Client: My target is the bacterial ribonuclease VapC, and my binder is an antibody Fv.

Target sequence: MGRGSVRYAGTLEESLTGSAISSGASHGDGPVTVGLDTSVVLRLLIGEPRTQMEVARRRIERAVAAGEQVVVTDLVIAEVVHALRHHYGVPAAEAVGRLRDLLGSGVVRLDPAGAEEALGSQGRGRAGVVDRLIVARHRSLGATTATFDRTQARLEGGVLLRA

Starting design: VH: QVQLQQSGAELVRAGSSVKMSCKASGYTFRANWMNWVKQRPGQGLEWIGYIFPNTGRTSYNEKFKGKTTLTVDRSSSTAYMQLRSLTSEDAAVYFCAREGYVDLMYPSYNFASWGQGTTLTVSS VL: DIQMTQTTSSLSASLGDRVTISCRASQDIGNALNWYQQKPDGTVKLLIYYTSNLQSGVPSRFSGSGSGTDYSLTISNLEHEDIATYFCQQSYIDSSTFGGGTKLEIK

Co-folded model of the target and the binder:
Amino acid sequence: MGRGSVRYAGTLEESLTGSAISSGASHGDGPVTVGLDTSVVLRLLIGEPRTQMEVARRRIERAVAAGEQVVVTDLVIAEVVHALRHHYGVPAAEAVGRLRDLLGSGVVRLDPAGAEEALGSQGRGRAGVVDRLIVARHRSLGATTATFDRTQARLEGGVLLRA
Amino acid sequence: QVQLQQSGAELVRAGSSVKMSCKASGYTFRANWMNWVKQRPGQGLEWIGYIFPNTGRTSYNEKFKGKTTLTVDRSSSTAYMQLRSLTSEDAAVYFCAREGYVDLMYPSYNFASWGQGTTLTVSS
Amino acid sequence: DIQMTQTTSSLSASLGDRVTISCRASQDIGNALNWYQQKPDGTVKLLIYYTSNLQSGVPSRFSGSGSGTDYSLTISNLEHEDIATYFCQQSYIDSSTFGGGTKLEIK
Repeated sequence: MGRGSVRYAGTLEESLTGSAISSGASHGDGPVTVGLDTSVVLRLLIGEPRTQMEVARRRIERAVAAGEQVVVTDLVIAEVVHALRHHYGVPAAEAVGRLRDLLGSGVVRLDPAGAEEALGSQGRGRAGVVDRLIVARHRSLGATTATFDRTQARLEGGVLLRA
Repeated sequence: QVQLQQSGAELVRAGSSVKMSCKASGYTFRANWMNWVKQRPGQGLEWIGYIFPNTGRTSYNEKFKGKTTLTVDRSSSTAYMQLRSLTSEDAAVYFCAREGYVDLMYPSYNFASWGQGTTLTVSS
Repeated sequence: DIQMTQTTSSLSASLGDRVTISCRASQDIGNALNWYQQKPDGTVKLLIYYTSNLQSGVPSRFSGSGSGTDYSLTISNLEHEDIATYFCQQSYIDSSTFGGGTKLEIK
């Protein structure tokens, strides 16, 4: 399997600059028509197999060109981080970095609002991505997160429960 | 702090084979594409092929099919390139190079980190 | 195959000068164009990826531009450490190819 005859980068950027400027397509104006599941996000992050990664990229390109939105949810982010760690041996900090690089353009919308905060600094003594996603999801509903986990309780919106 | 440490210079007879190594550190070896590049004296750079270490899957420049075999040892984070049936045309410096991360906006498949190169000399 | 041509094989300039190195592709490569620096000791590093994106740790006096078949690397305010050979690379298809290189010397 090879990468020959595949057109990658220019097409997506051209779709964003040419079409999105006139319509405002990636700013929440258009309908949400596509959600990406874990396997698709992994293909985009890892690039293997190349053919599947390019199929995924072209699907996003078509949605953007049509003024439509593509979404990734917190459940998928959680599963992706788990898969990167378990299947590929990627440490949490690197997994988050790859996700930030992939999603940083804003081409793919994160749901719920605030989920991007879960992609912050990783390290000893800090809440993991899943803990942050849980808190962010509750906050998007106007709720605090009740928890027995001291690390999660220190997040904005966390409340430690004591026995 | 990514480092690709290549094996030392080789002097090998025409007709035989050579296997050179590229030991990786400072990143997740299994999850990043590894490329190999040839540079003959006074000439440009020529792409040989790549390998994805987690699966061992390869792709080769047509010119190097049959000449080159790319492999990895995941446990030691080391990539290998074997050249066979050596001729004077194979005398060159050979580089390993790690691809940068895939970027949705800018998927350039760039070679973000390079080894120091291994010089191969072929004797008649 | 996509051929990459750097018509200038060497050039000389003075410290503080601004230089431009050209690279031409045999077909449209959709901005999938990278630039590398090879120092005299043989070490290679990435400078610019996807036409104009500066690699982390590379001084801002390096910049890239172009589209279609025509691309450039610009080095402003030349410093002695910029003595090197500069290669462009298309990564538009799997059979990635490099330009012949442009050797930069400082008077």

Where does the antibody sit?

Consultant: On a surface formed by several helices and loops, including the target's N-terminal stretch and the loop around E48. Every structure and outcome here is computed, with no experiment behind it. H: and L: mark the antibody's heavy and light chains, each numbered sequentially; residues without a prefix are the target's. Each design is compared with the incumbent, the best so far.

Client: What about F to E at position H:52?

Consultant: H:F52, in CDR-H2, rests against I46 and E48. The substitution is strongly disfavored by the calculation, and no reliable pose emerges. Probably it hurts both to lose the ring and to put an acid beside E48.

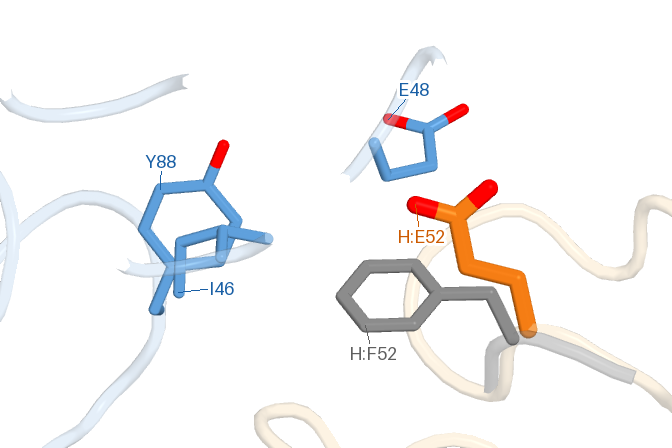
F to E at H:52, overlaid on the incumbent's pose near I46, E48 and Y88, with the old side chain gray, the new orange and target residues blue. These views use one predicted model apiece and draw its polar contacts as dashes; only those that persist from model to model count as bonds in the text.

Client: And F to R at position H:52, with D to Y at position L:94?

Consultant: Besides that ring, this replaces a CDR-L3 acid that forms a salt bridge with R3. The design comes out far behind in the prediction, its placement uncertain. Arginine could complement E48, but lost packing or the lost salt bridge may outweigh that.

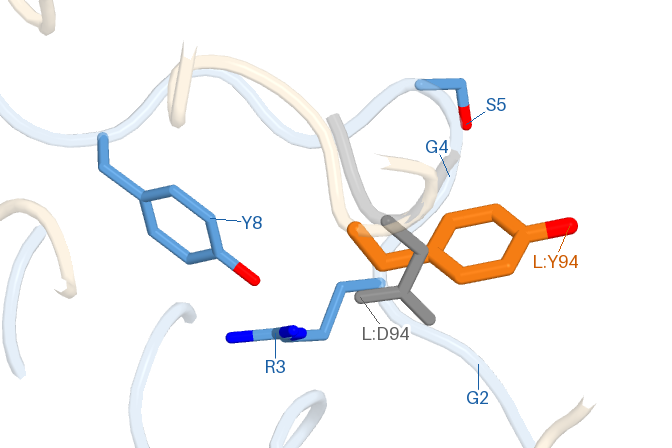
D to Y at L:94, overlaid near R3, S5 and Y8.

Client: Suppose we take E to W at position H:99 and D to N at position L:94?

Consultant: H:E99, in CDR-H3, pairs with R50, as L:D94 does with R3. The predicted effect is strongly negative, leaving no trustworthy pose. Removing acids that face arginines is a plausible cause, though neither substitution is isolated.

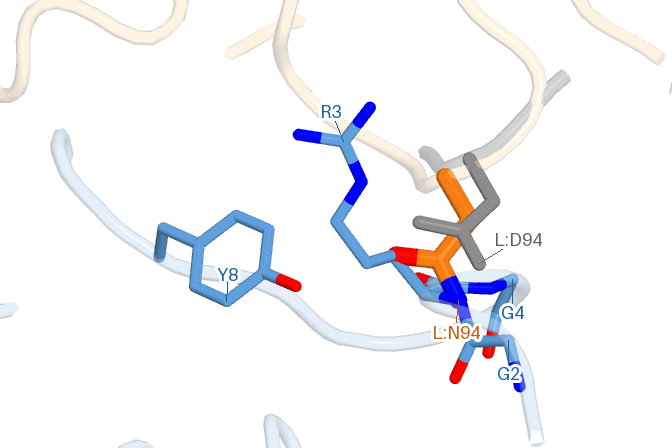
D to N at L:94, overlaid near R3, G4 and Y8.

Client: How about A to V at position H:31 and T to S at position H:58?

Consultant: H:A31, in CDR-H1, touches Y88 and hydrogen-bonds to R98 through its backbone; H:T58 has no lasting contact. The prediction is about level, so the incumbent stays. Valine also reaches I46 and serine stays clear of the target, but H:R30 and H:W33 lose hydrogen bonds to the target's backbone, perhaps cancelling the gain.

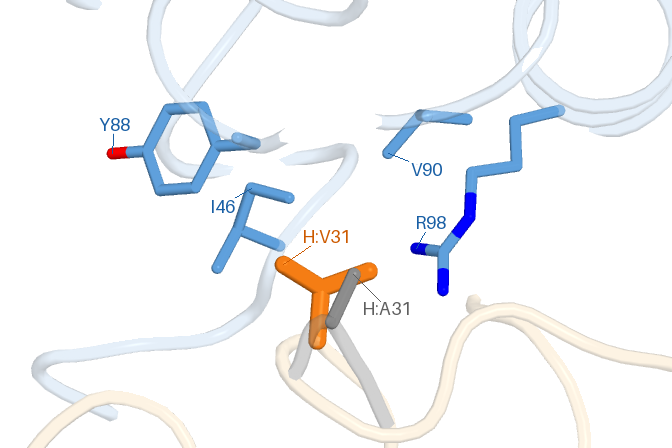
A to V at H:31, with I46, Y88 and R98.

Client: What of N to R at position H:54 and L to Y at position H:104?

Consultant: H:N54 only grazes H87 and Y88, while H:L104, in CDR-H3, nestles against I60 and L102. By the model, this design is much less likely to bind, and its pose is unresolved. Tyrosine may crowd that hydrophobic patch, but the arginine could equally be responsible.

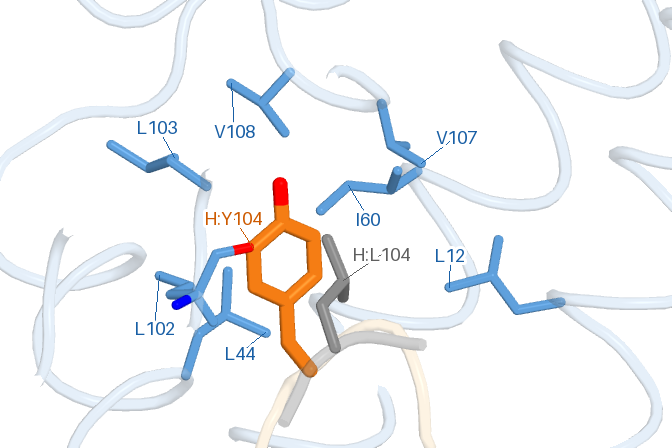
L to Y at H:104, overlaid near L12, I60, L102 and V107.

Client: And G to S at position L:30?

Consultant: That CDR-L1 glycine makes no consistent contact. The calculation is essentially indifferent, and the incumbent stands. Serine hydrogen-bonds to the backbone of A9, but H:R30 loses its bond to Y88 and H:L104 leaves I60, which may offset it.

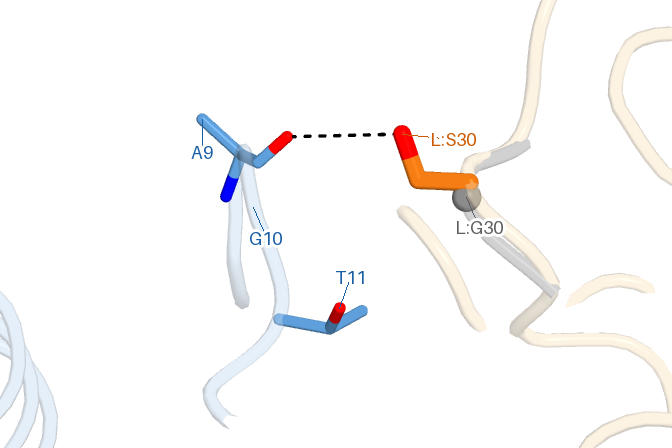
G to S at L:30, with A9, G10 and T11.

Client: What does L to R at position H:104 do?

Consultant: It replaces the leucine lying against I60 and L102, and it comes out behind in the prediction. No dependable pose results, but hydrophobic surroundings would be expected to accommodate a long, charged side chain poorly.

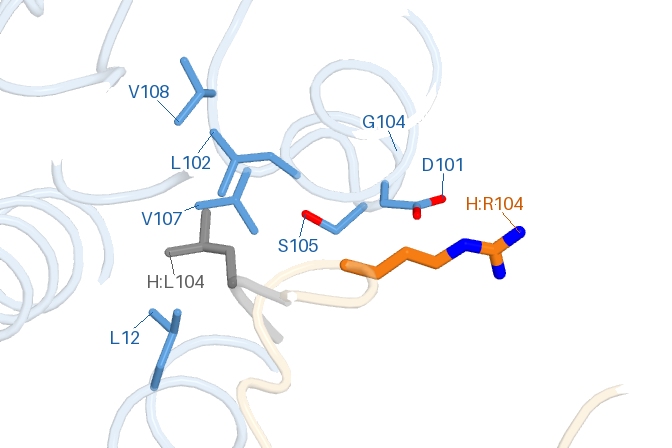
L to R at H:104, overlaid near L12, D101, L102 and V107.

Client: And Y to W at position H:109?

Consultant: This CDR-H3 tyrosine lies against R3, Y8, R50 and M53, and hydrogen-bonds to E54. The calculation disfavors the substitution and cannot place the antibody with confidence. Tryptophan is bulkier and lacks the hydroxyl, so it may fit neither the space nor E54.

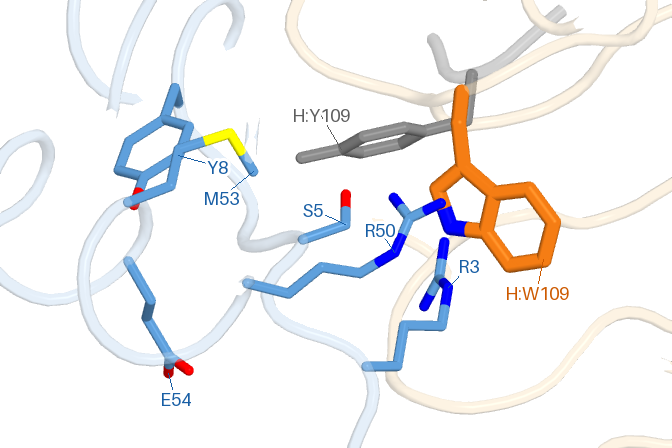
Y to W at H:109, with Y8, R50, M53 and E54.

Client: What about N to Y at position H:32 and W to F at position H:33?

Consultant: In CDR-H1, H:N32 hydrogen-bonds to R98; H:W33 covers G47, E48 and R50 and bonds to the backbone of I46. The pair is strongly favored by the calculation and becomes the incumbent. Tyrosine bonds to E94 as well as R98, while phenylalanine keeps the packing without the I46 bond. H:Y101 switches its hydrogen bond from E94 to D101, and H:T55 gains one to E48, although H:R30 and H:A31 lose bonds. Longer reach at H:32 and a smaller ring at H:33 may seat the loops better, but the credit cannot be divided.

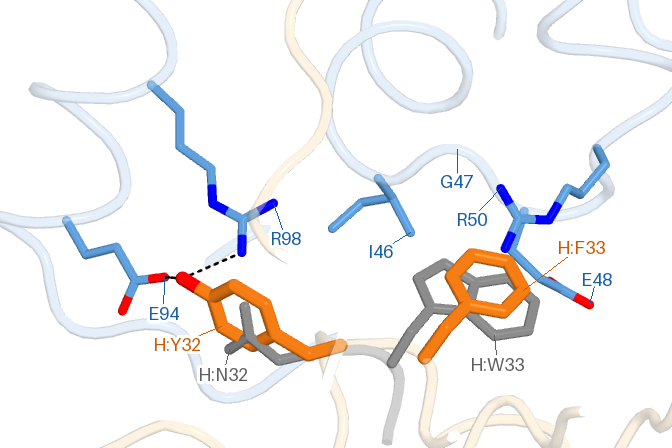
N to Y at H:32 and W to F at H:33, with G47, E48, R50, E94 and R98.

Client: From there, V to P at position H:102?

Consultant: That CDR-H3 valine touches I46 and G47. The predicted effect is positive, and proline joins the earlier pair in the incumbent. It contacts L45, I46 and M53, while R98 now bonds to the H:A31 backbone instead of H:Y32. The ring probably suits this hydrophobic patch and may stiffen the loop.

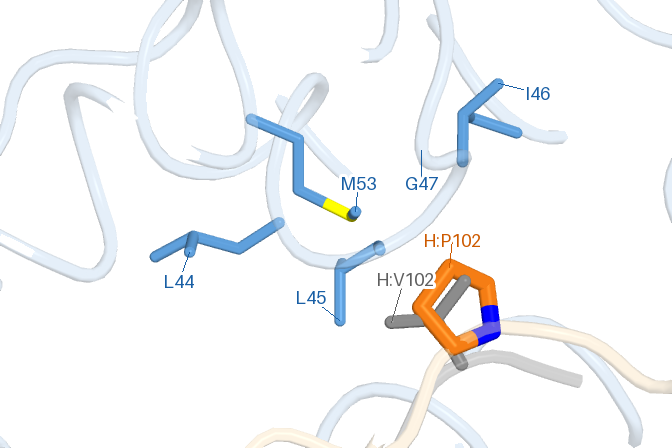
V to P at H:102, with L45, I46 and M53.

Client: And P to Q at position H:107?

Consultant: H:P107 sits against A9 and R57. Glutamine comes out behind in the prediction. It keeps R57 but trades A9 for L12, and H:L104 loses touch with R57. Proline may help hold CDR-H3 in shape.

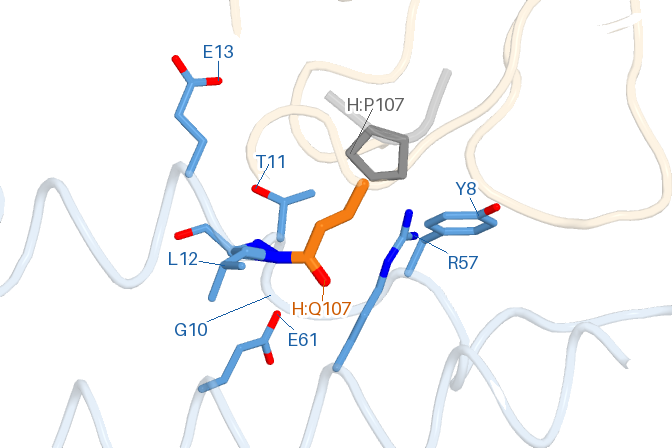
P to Q at H:107, with L12, E13 and R57.

Client: What if P to Q at position H:107 comes with Y to D at position L:92?

Consultant: Like that proline, L:Y92 in CDR-L3 touches A9; it also makes a backbone-to-backbone hydrogen bond with R7. This design is far less likely to bind, by the model, and has no convincing pose. Glutamine alone costs less, suggesting that losing the tyrosine's packing adds harm.

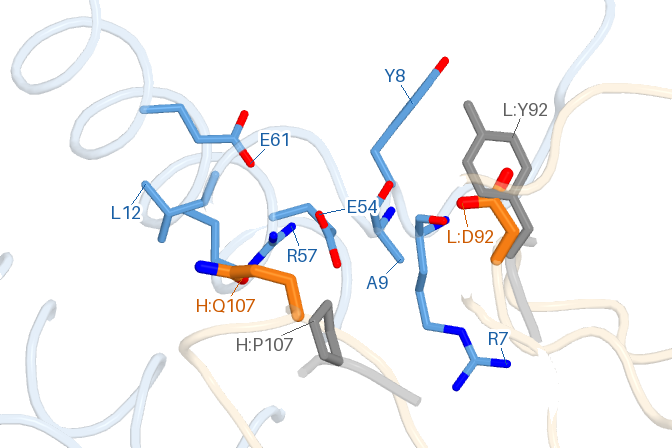
P to Q at H:107 and Y to D at L:92, overlaid near R7, A9 and R57.

Client: How about R to F at position H:30 and F to M at position H:33?

Consultant: H:R30 leans on Y88, and H:F33 spans G47, E48 and R50. The predicted effect is heavily negative. The new phenylalanine touches Y88 and G89, but methionine retains only E48, and H:T55 loses its bond there. Reduced coverage of that loop could explain it, though either substitution may contribute.

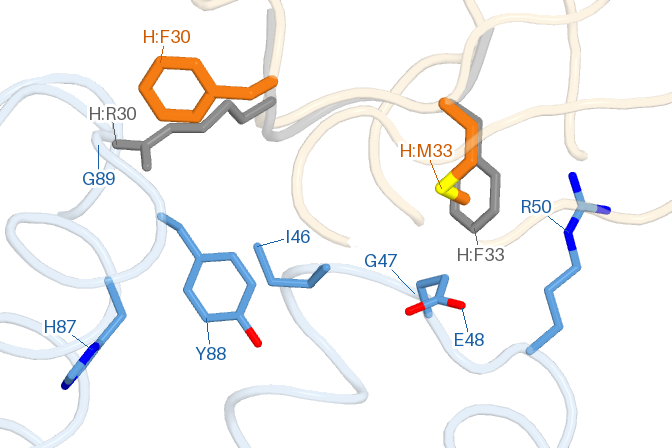
R to F at H:30 and F to M at H:33, with E48, R50, Y88 and G89.

Client: And M to L at position H:105, with D to E at position L:94?

Consultant: H:M105 contacts L12, E13, L16 and S105. In the incumbent, L:D94 has salt bridges to R7 and R50 and a backbone bond with S5. The prediction barely moves, so neither substitution is kept. Leucine retains L16 and S105, while glutamate merely brushes G4, V6 and Y8. The contacts don't explain why these losses cost so little.

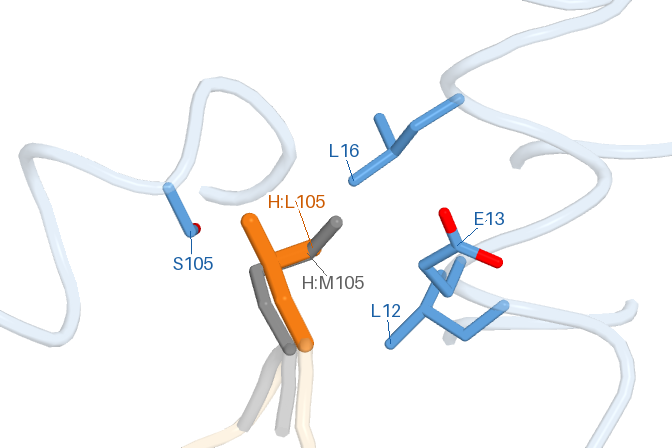
M to L at H:105, with L12, E13, L16 and S105.

Client: What about F to E at position H:52 on the present incumbent?

Consultant: Here the ring touches I46, E48 and Y88. The design falls far behind in the prediction. Glutamate sits close to E48, which gains a hydrogen bond from H:N54 but loses the one from H:T55 and its salt bridge with H:R57. That supports charge repulsion plus lost packing.

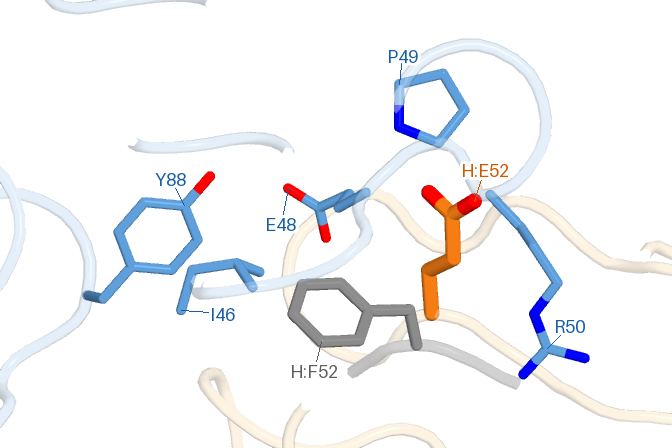
F to E at H:52, with I46, E48 and Y88.

Client: And T to S at position H:55?

Consultant: This CDR-H2 threonine touches and hydrogen-bonds to E48. The predicted effect is neutral, and the incumbent remains. Serine preserves the bond without the packing, so the methyl group seems dispensable.

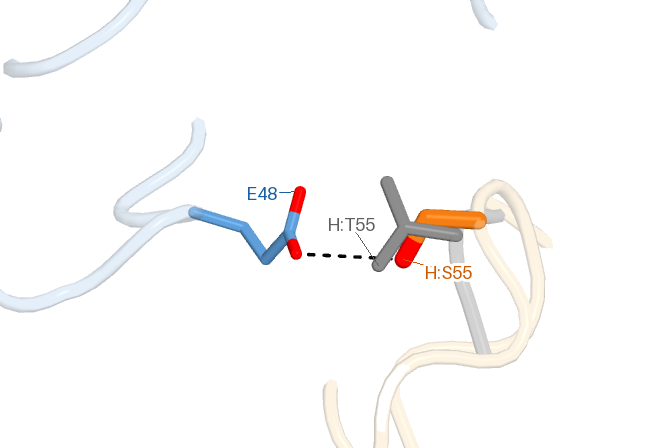
T to S at H:55, with E48.

Client: Which design is best overall?

Consultant: The one carrying H:Y32, H:F33 and H:P102. It comes out far ahead of the start in the prediction, with a confidently modelled interface.

Final design: VH: QVQLQQSGAELVRAGSSVKMSCKASGYTFRAYFMNWVKQRPGQGLEWIGYIFPNTGRTSYNEKFKGKTTLTVDRSSSTAYMQLRSLTSEDAAVYFCAREGYPDLMYPSYNFASWGQGTTLTVSS VL: DIQMTQTTSSLSASLGDRVTISCRASQDIGNALNWYQQKPDGTVKLLIYYTSNLQSGVPSRFSGSGSGTDYSLTISNLEHEDIATYFCQQSYIDSSTFGGGTKLEIK

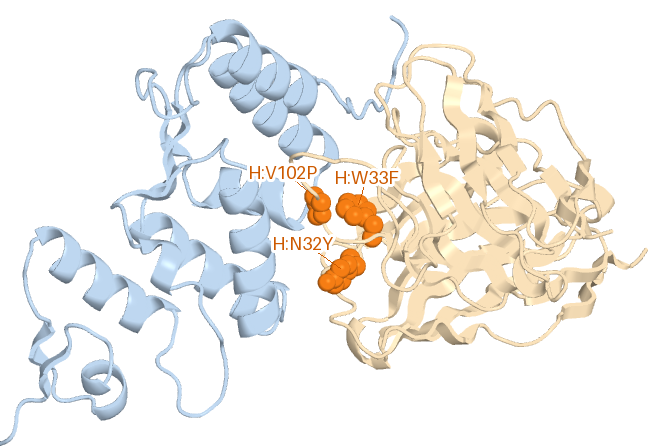
The whole final complex, with the target pale blue, the binder pale orange and side chains that differ from the start as orange spheres.

Client: So what does this target want?

Consultant: Around I46 to R50, the predictions favor aromatic rings at H:33 and H:52, with a hydroxyl at H:55 and arginine at H:57 meeting E48. They favor tyrosine at H:32 reaching E94, as part of the pair with H:F33. In CDR-H3, they favor proline at H:102 against L45, I46 and M53, leucine at H:104 against L102, proline at H:107, and tyrosine at H:109 bonding to E54. Tyrosine at L:92 and the acids at H:99 and L:94, which face the target's arginines, look worth keeping, though none is varied alone.

Avoid an acid at H:52 beside E48, arginine at H:104, glutamine at H:107 and tryptophan at H:109. Positions H:31, H:55, H:58, H:105 and L:30 appear to tolerate modest changes, and an added contact alone need not improve predicted binding.